# Fitting a helical minibinder to cyanobacterial MinC

This site on MinC, a probable septum site-determining protein from Cyanophyceae, poses a mixed chemical problem. Its strands expose aliphatic and aromatic side chains, while nearby loops and a helix carry both positive and negative charges. A binder must cover the greasy surface while accommodating its polar border.

Target sequence: MTSDNPIPPIVQIQLQSTLDKLLLILPPPSKADLPSDWPILEHALKTFIKAKEGSWQPEVPVHLIVEDRLLDVRQLQAIAEILEAVHLNLRWLQTTRRQTAIAAVTLGYSVDQAPRIPTLLIPDPPPPLAPPLYLTSPVRSGTEIRHPGNIILVGDVNPGGNLIANGDILIWGTLRGTAHAGAEGNEDAIIMILKLGASQLRIADLVARVSPEAADQGEPEVAYITPDGIRLASARSFKKIK

Starting binder, 71 residues: QKMTEEEYYKLLEELFGDPNEEDIDFLIFIDALSKEQLEALYEAVKKSAEKSDNSPSYKFYLEILEFFIRQ

The predicted pose of the binder on its target:
Amino acid sequence: MTSDNPIPPIVQIQLQSTLDKLLLILPPPSKADLPSDWPILEHALKTFIKAKEGSWQPEVPVHLIVEDRLLDVRQLQAIAEILEAVHLNLRWLQTTRRQTAIAAVTLGYSVDQAPRIPTLLIPDPPPPLAPPLYLTSPVRSGTEIRHPGNIILVGDVNPGGNLIANGDILIWGTLRGTAHAGAEGNEDAIIMILKLGASQLRIADLVARVSPEAADQGEPEVAYITPDGIRLASARSFKKIK
Amino acid sequence: QKMTEEEYYKLLEELFGDPNEEDIDFLIFIDALSKEQLEALYEAVKKSAEKSDNSPSYKFYLEILEFFIRQ
Repeated sequence: MTSDNPIPPIVQIQLQSTLDKLLLILPPPSKADLPSDWPILEHALKTFIKAKEGSWQPEVPVHLIVEDRLLDVRQLQAIAEILEAVHLNLRWLQTTRRQTAIAAVTLGYSVDQAPRIPTLLIPDPPPPLAPPLYLTSPVRSGTEIRHPGNIILVGDVNPGGNLIANGDILIWGTLRGTAHAGAEGNEDAIIMILKLGASQLRIADLVARVSPEAADQGEPEVAYITPDGIRLASARSFKKIK
Repeated sequence: QKMTEEEYYKLLEELFGDPNEEDIDFLIFIDALSKEQLEALYEAVKKSAEKSDNSPSYKFYLEILEFFIRQ
């Protein structure tokens, strides 16, 4: 049996360098070994990164592609430490797994949670929303969290933080960044905020800016679409509007 | 059907004794939620309580959310 002429399994770490980022692609997990293949991956990553050291521009952010692989906070920290040892900073992560997305948000990374069902299989009517993403960590400045369903946050969105949901966004906390509900065009989506600060609100394709002077009116707010654009209402009176 | 200000105050007195603005804001926020949104918020607060040192505020908020979910 010749070892190398058949198509081998794709079990390799890949690195793609651009002018503005390093795209680091992890191999898919072994289905028989989840999560027990972690020590193998960790060792392979250390070896791979060390061998490639010096092949990138300094201070380029790392975008990590994880797909279906499940990573917890400790495993993500280990990856970040491997990268930091060669002066690279993990900044952004793509995953299909909510648990991995939560771990990344906990560590302060931007996250794009892609749907598990490929877009090529989406039927004519829009697919149902993904299960809710529950966040209990603040959304840090300069990070972006994208989820293909509803987002519920117990915490704050700091200036420069950005939440993007295909459904509703509920913020039990202060919004000082951007919240984008109904991101694939659902005009019935709403944003509910306990304390509204200077921020940007987006629903579907519409945008509204909340100035510092208009912020913090002392009551919880609901943002929603009307024929005249995005409106804010006190949560107390929301269902009374026409 | 939304509660009147007097009804909010009575509920706050029954649950909190001497309500403050945060307690009123919390009730206003959750009263606007659908049952599905209330249940989702309940789960998120529960997870937050588990991560923190189980602050009495989280226990109290969970009790109030359970009350509204049962309505």

Every structure and effect here is a computed prediction, with no experimental confirmation. Each round alters the parent, the best design so far, which stays in place unless a variant beats it.

## Helices 2 and 3 across the site

Round 1 pairs A40L with S48A in binder helix 3, where Ala40 touches target Ile152 and Ser48 touches Thr136 and Val154. If you make both substitutions, predicted binding goes up, and both carry forward. Leu40 additionally reaches target Pro132, Tyr134 and Asn150, Ala48 keeps serine's contacts, and binder Lys51 gains a hydrogen bond to Ser137. Fuller nonpolar coverage plausibly helps, though the substitutions are not separated.

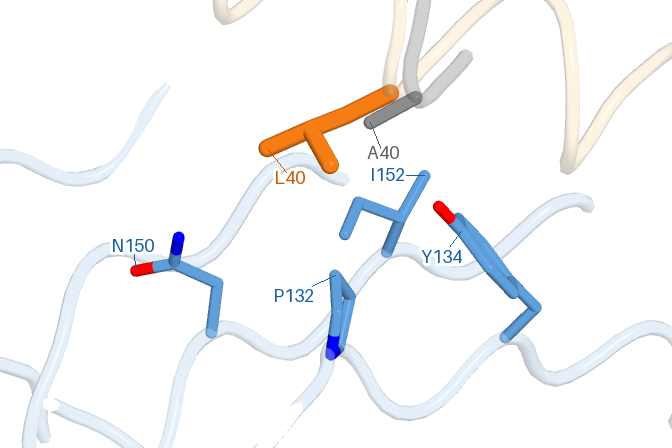
A40L beside target Pro132, Tyr134, Asn150 and Ile152, with the old side chain gray, the new orange and target residues blue. Here and below, any dashes link polar atoms that lie close in one sampled model; the text follows the consensus of the predictions, so the two can differ.

Round 2 combines Y8N and A32R. Tyr8, in helix 1, grazes target Arg236, and Ala32, in helix 2, rests on Ala235. The pair greatly weakens predicted binding. No reliable binding arrangement emerges; arginine may be too large for alanine's place, but losing the tyrosine could also matter.

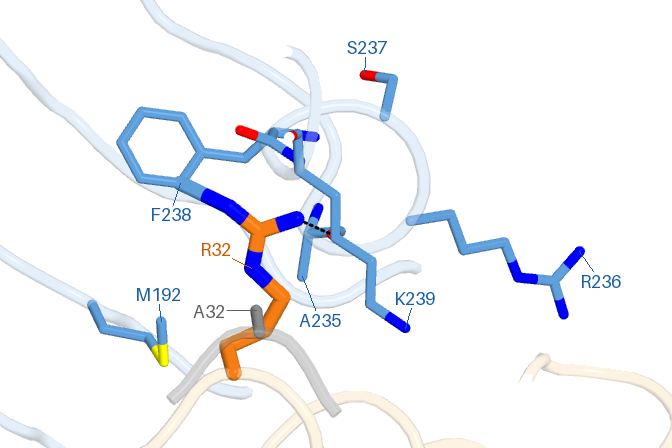
A32R near target Met192 and the stretch from Ala235 to Lys239.

Round 3 brings D25S and D31L to helix 2. Asp25 lies against target Pro220, while Asp31 has no consistent partner. Following these substitutions, the modelled complex shows improved binding, and both join the parent. Ser25 still touches Pro220, and Leu31 makes no lasting contact. Removing negative charge near target Glu219 may help, but neither substitution can be credited alone.

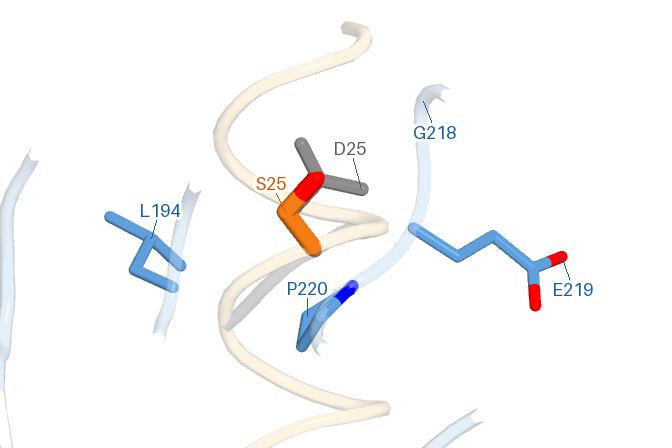
D25S beside target Leu194, Gly218, Glu219 and Pro220.

Round 4 tries K2N and E43Q. Lys2, near the binder's N-terminus, brushes target Lys239, and Glu43, in helix 3, lies on Tyr134. The pair makes predicted binding essentially no different, so the parent stays. Asn2 loses the faint contact, while Gln43, similar in shape to glutamate, keeps Tyr134.

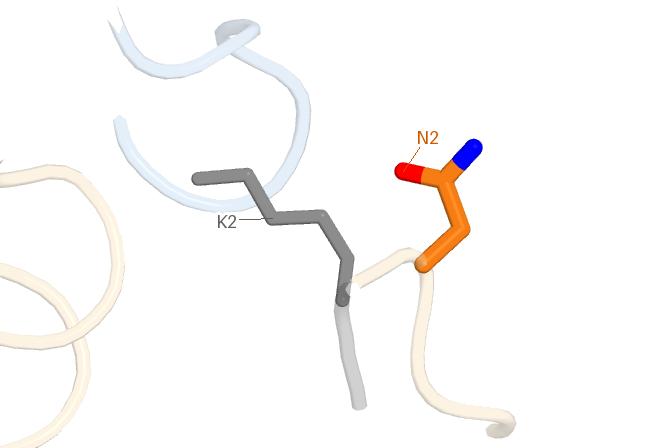
K2N, with the old binder overlaid on the new pose and no target residue close enough to draw.

## The rim around target Pro220 and Arg236

Round 5 makes I28L in helix 2, where Ile28 nestles against target Glu219, Pro220, Ala235 and Arg236. Versus the parent, this variant is probably the weaker binder. Leu28 loses Ala235 and keeps the rest. The two side chains are isomers, so the position of the branch seems to matter.

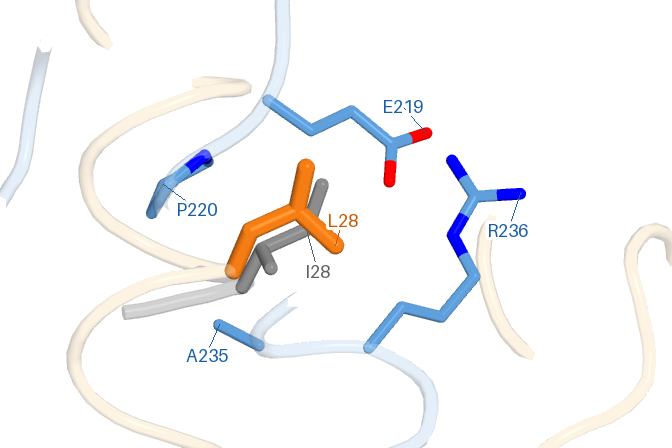
I28L among target Glu219, Pro220, Ala235 and Arg236.

Round 6 combines A32K and L40Q. Ala32 now touches target Met192 and Ala235, and Leu40 covers the patch around Tyr134 and Ile152. Computationally, this variant binds very unfavorably compared with the parent. Its placement is uncertain. Both substitutions put polar groups on largely nonpolar surface, and either could be responsible.

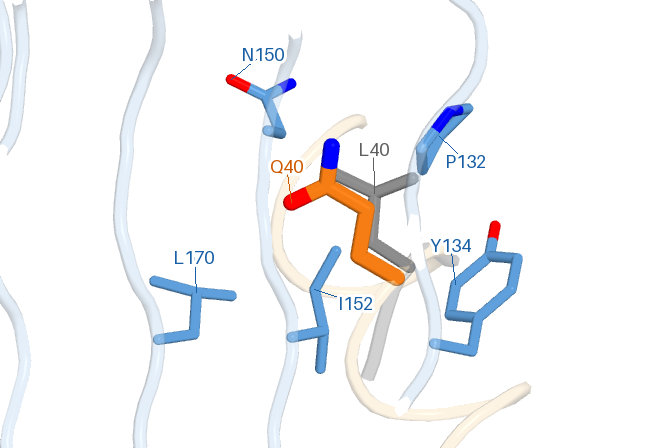
L40Q, placed on the parent's pose, near target Pro132, Tyr134, Asn150, Ile152 and Leu170.

Round 7 pairs I28R, replacing the isoleucine between target Pro220 and Ala235, with S34T at a loop position lacking stable contacts. If you make both, predicted binding drops sharply. Arg28 forms a salt bridge with target Glu219, but stops packing against Ala235 and Arg236 and sits near the latter's positive charge. Thr34 finds no partner, and binder Ser25 picks up Leu194. Repulsion and lost packing may outweigh the salt bridge.

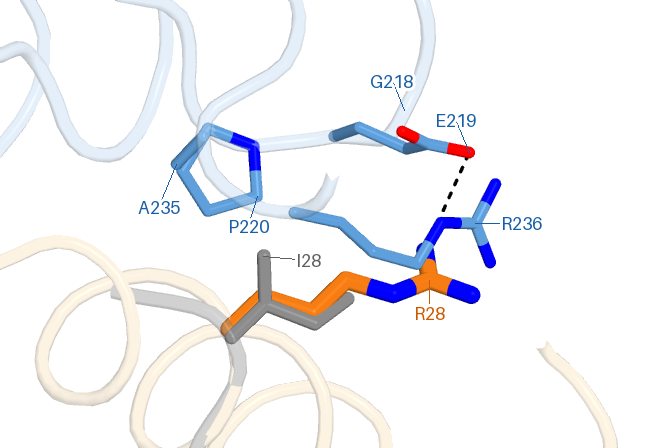
I28R among target Gly218, Glu219, Pro220, Ala235 and Arg236.

Round 8 replaces the same packed isoleucine, combining I28R with E5R in helix 1, where Glu5 has no regular target contact. The pair weakens predicted binding. The binder shifts, and neither arginine holds a contact. Binder Ala32, Leu33 and Tyr58 lose target Met192, Leu170 and Val154, respectively. This again suggests that isoleucine's shape helps seat helix 2.

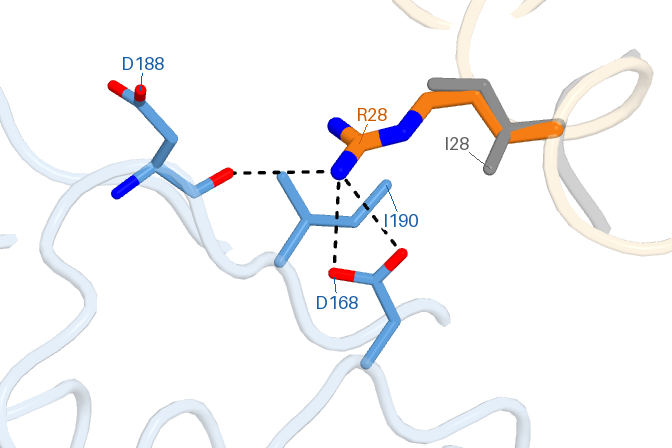
I28R near target Asp168, Asp188 and Ile190, with the old binder overlaid on the new pose.

Round 9 tests Y8R alone; in this parent, Tyr8 leans on target Arg236. Following the substitution, the modelled complex shows impaired binding. Arg8 has no settled partner, and binder Leu33 loses Leu170, Gln37 its hydrogen bond to Asp168, and Leu40 its contact with Asn150. An aromatic ring can lie against arginine, whereas another positive charge probably repels it.

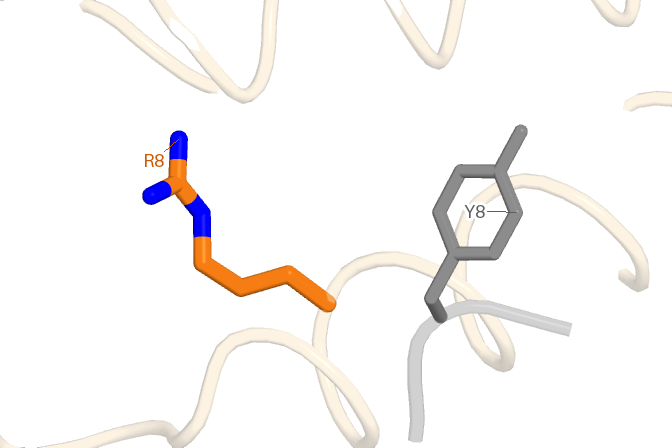
Y8R, with the old binder overlaid on the new pose and no target residue within drawing range.

## The strands around target Trp172 and their flanks

Round 10 makes I30L in helix 2, where Ile30 has no persistent target contact. It makes predicted binding weaker. Leu30 also stays off the target, and binder Tyr58 loses Val154. The contacts explain little; the binder's internal packing may be disturbed.

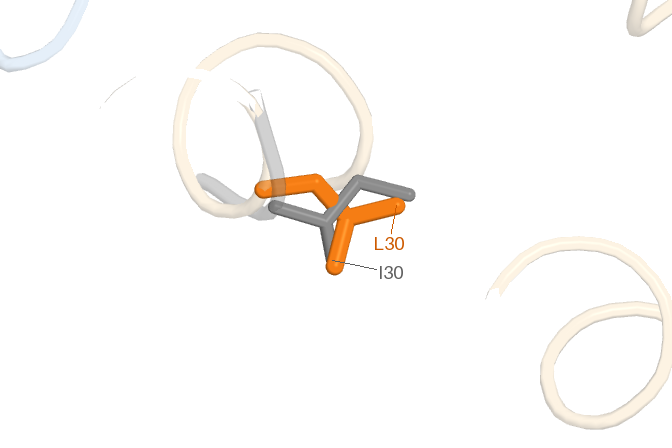
I30L, with no target residue near enough to draw.

Round 11 combines S25T and F29R in helix 2. Ser25 touches target Pro220, while Phe29 sits among Ile171, Trp172, Met192, Ile193, Leu194 and Pro220. Versus the parent, this variant is probably a much weaker binder. The prediction settles on no dependable complex. Putting a charge into that hydrophobic pocket is the likelier cause, though threonine may contribute.

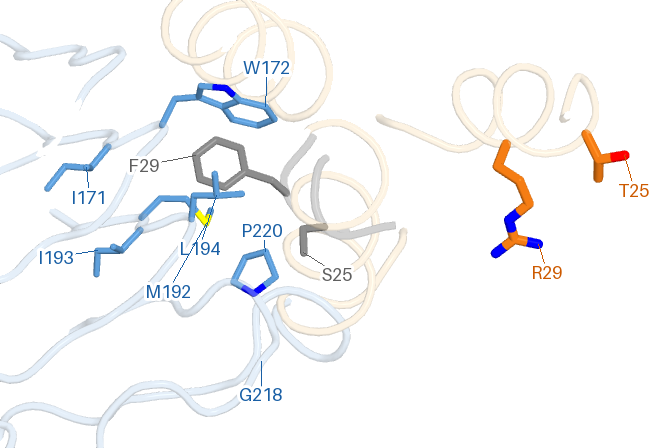
F29R and S25T, placed on the parent's pose, near target Ile171, Trp172, Met192, Leu194 and Pro220.

Round 12 makes V45M in helix 3, where Val45 now only skims target Val154. Computationally, the variant binds favorably compared with the parent, and it takes over that role. Met45 packs against target Trp172, although binder Ala32, Leu33 and Tyr58 lose Met192, Leu170 and Val154. A longer, flexible, sulfur-containing side chain on the indole ring apparently repays those losses.

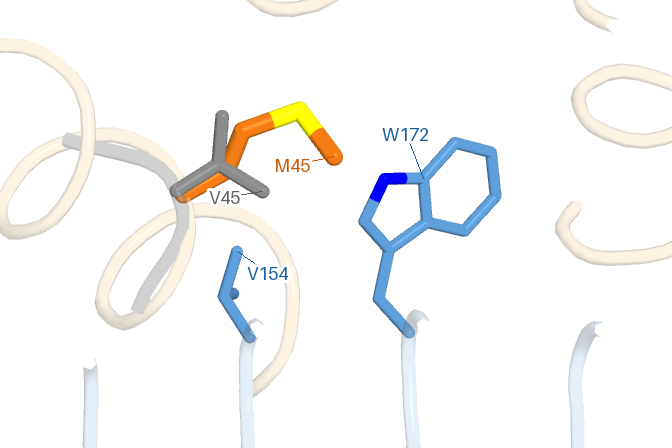
V45M beside target Val154 and Trp172.

Round 13 combines I30L and E43Q. Ile30 still lacks a target partner, and Glu43 rests on Tyr134. If you make both substitutions, predicted binding falls steeply. Yet Leu30 stays off the target and Gln43 keeps Tyr134, so contacts do not explain the drop. Rounds 4 and 10 cast more suspicion on I30L, although they used an earlier parent.

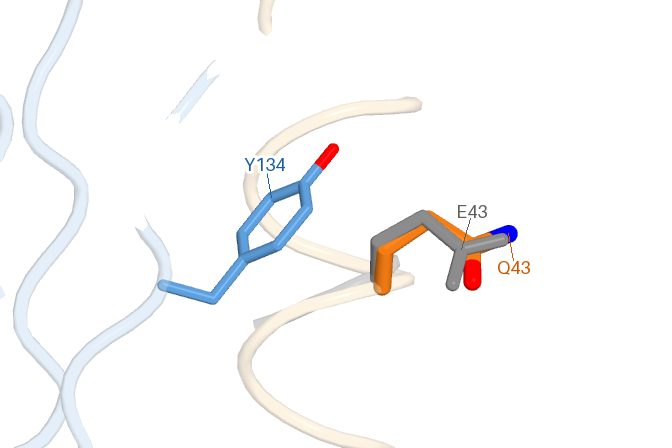
E43Q beside target Tyr134.

Round 14 tries K2R and K51E. Lys2 lies against target Lys239, and Lys51, in helix 3, hydrogen-bonds to Thr136 and Ser137. The pair leaves predicted binding about unchanged and is not kept. Arg2 grazes target Ser237 and Lys239, Glu51 bonds only to Thr136, and binder Lys47 moves from Tyr134 to Thr136. Since a hydroxyl can partner either charge, this edge may be permissive.

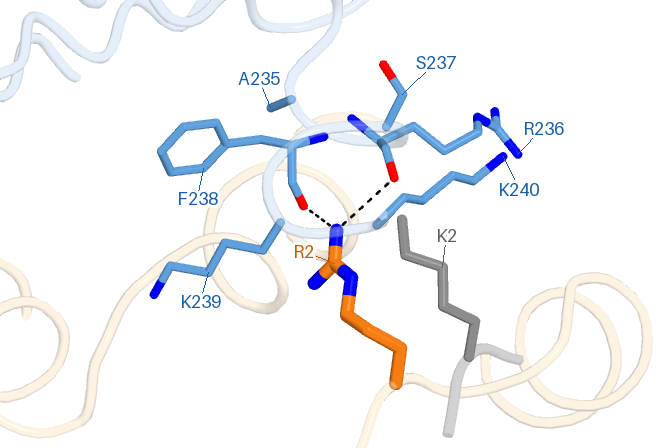
K2R near the target stretch from Ala235 to Lys240.

Round 15 makes Y61F in helix 4, where Tyr61 packs against target Trp172. Following the substitution, the modelled complex shows roughly unchanged binding, and the parent stays. Phe61 meets Trp172 only lightly, suggesting that neither the hydroxyl nor snug contact here contributes much.

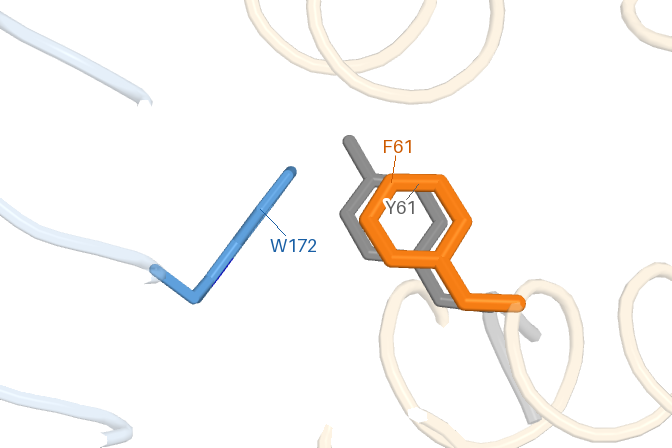
Y61F beside target Trp172.

## The patch around target Tyr134 and Ile152

Round 16 pairs I28L with L40A. Ile28 occupies the rim by target Ala235, while Leu40 spans Pro132, Tyr134, Asn150 and Ile152. Together they make predicted binding weaker. Leu28 again misses Ala235, and Ala40 keeps only Ile152. Binder Tyr8 loses Arg236, while Gln37 gains Leu170. Reduced packing probably matters, but I28L is already unfavorable alone, so alanine's share is unclear.

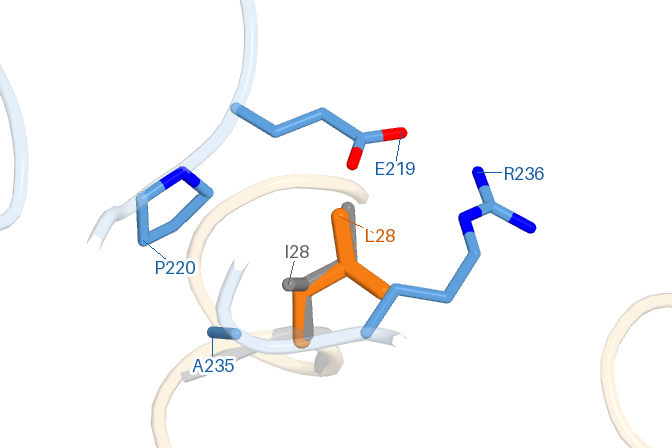
I28L beside target Glu219, Pro220, Ala235 and Arg236.

Round 17 combines E22S and L40F. Glu22, in helix 2, just reaches target Trp172, and Leu40 fills the patch by Ile152. Versus the parent, this variant is probably a far weaker binder. No trustworthy docking emerges. A rigid ring may not fit where leucine does, though losing glutamate could also matter.

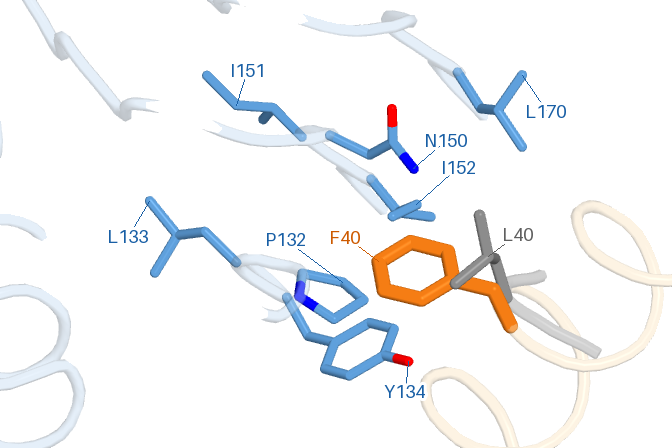
L40F, placed on the parent's pose, near target Pro132, Tyr134, Asn150, Ile152 and Leu170.

Round 18 pairs A32Y with L40V. Ala32 touches target Ala235, and Leu40 covers its usual patch. Computationally, the variant binds much less favorably than the parent. Its position on the target is unresolved. Tyrosine may crowd Ala235, while the shorter, β-branched valine may cover less surface and suit a helix less well.

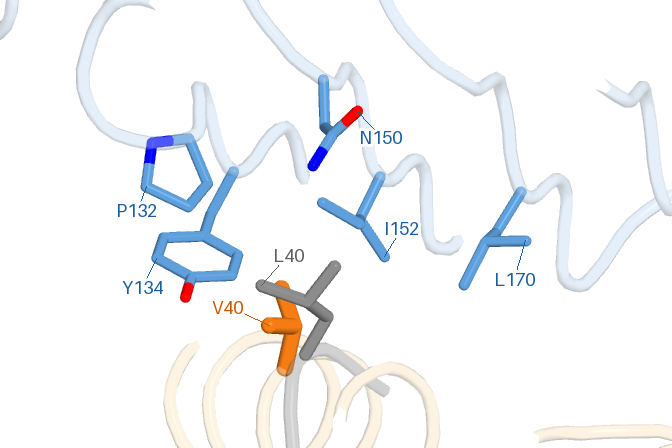
L40V, placed on the parent's pose, near target Pro132, Tyr134, Asn150, Ile152 and Leu170.

## The assembled interface

The best design comes from round 12 and carries D25S, D31L, A40L, V45M and S48A. It is predicted to bind far better than the starting binder, with a confidently modelled interface.

Final binder: QKMTEEEYYKLLEELFGDPNEEDISFLIFILALSKEQLELLYEAMKKAAEKSDNSPSYKFYLEILEFFIRQ

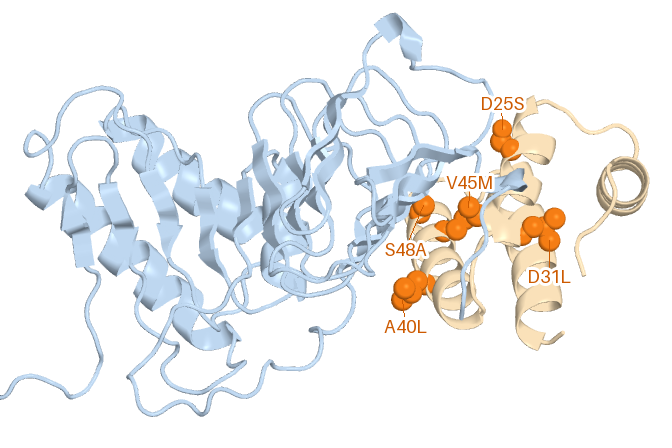
The final complex, with the target pale blue, the binder pale orange and side chains that differ from the start as orange spheres.

The predictions favor closely fitted hydrophobic side chains from binder helices 2 and 3: Phe29 in the pocket by target Met192 and Leu194, Ile28 between Pro220 and Ala235, Leu40 over Tyr134 and Ile152, and Met45 against Trp172. Binder Tyr8 suits target Arg236, and Ile30 is worth keeping despite lacking direct contact. Small, uncharged residues appear suitable at binder positions 25, 32 and 48, though that evidence comes from paired substitutions. At the polar edge, binder Gln37 bonds to target Asp168 and Lys51 to Thr136 and Ser137, while positions 2, 51 and 61 seem tolerant.

The predictions disfavor arginine near target Arg236, charge in the central pocket, bulk at binder position 32, and even leucine at 28 or 30. Every variant that gives up Leu40 also fares worse, though always alongside another substitution.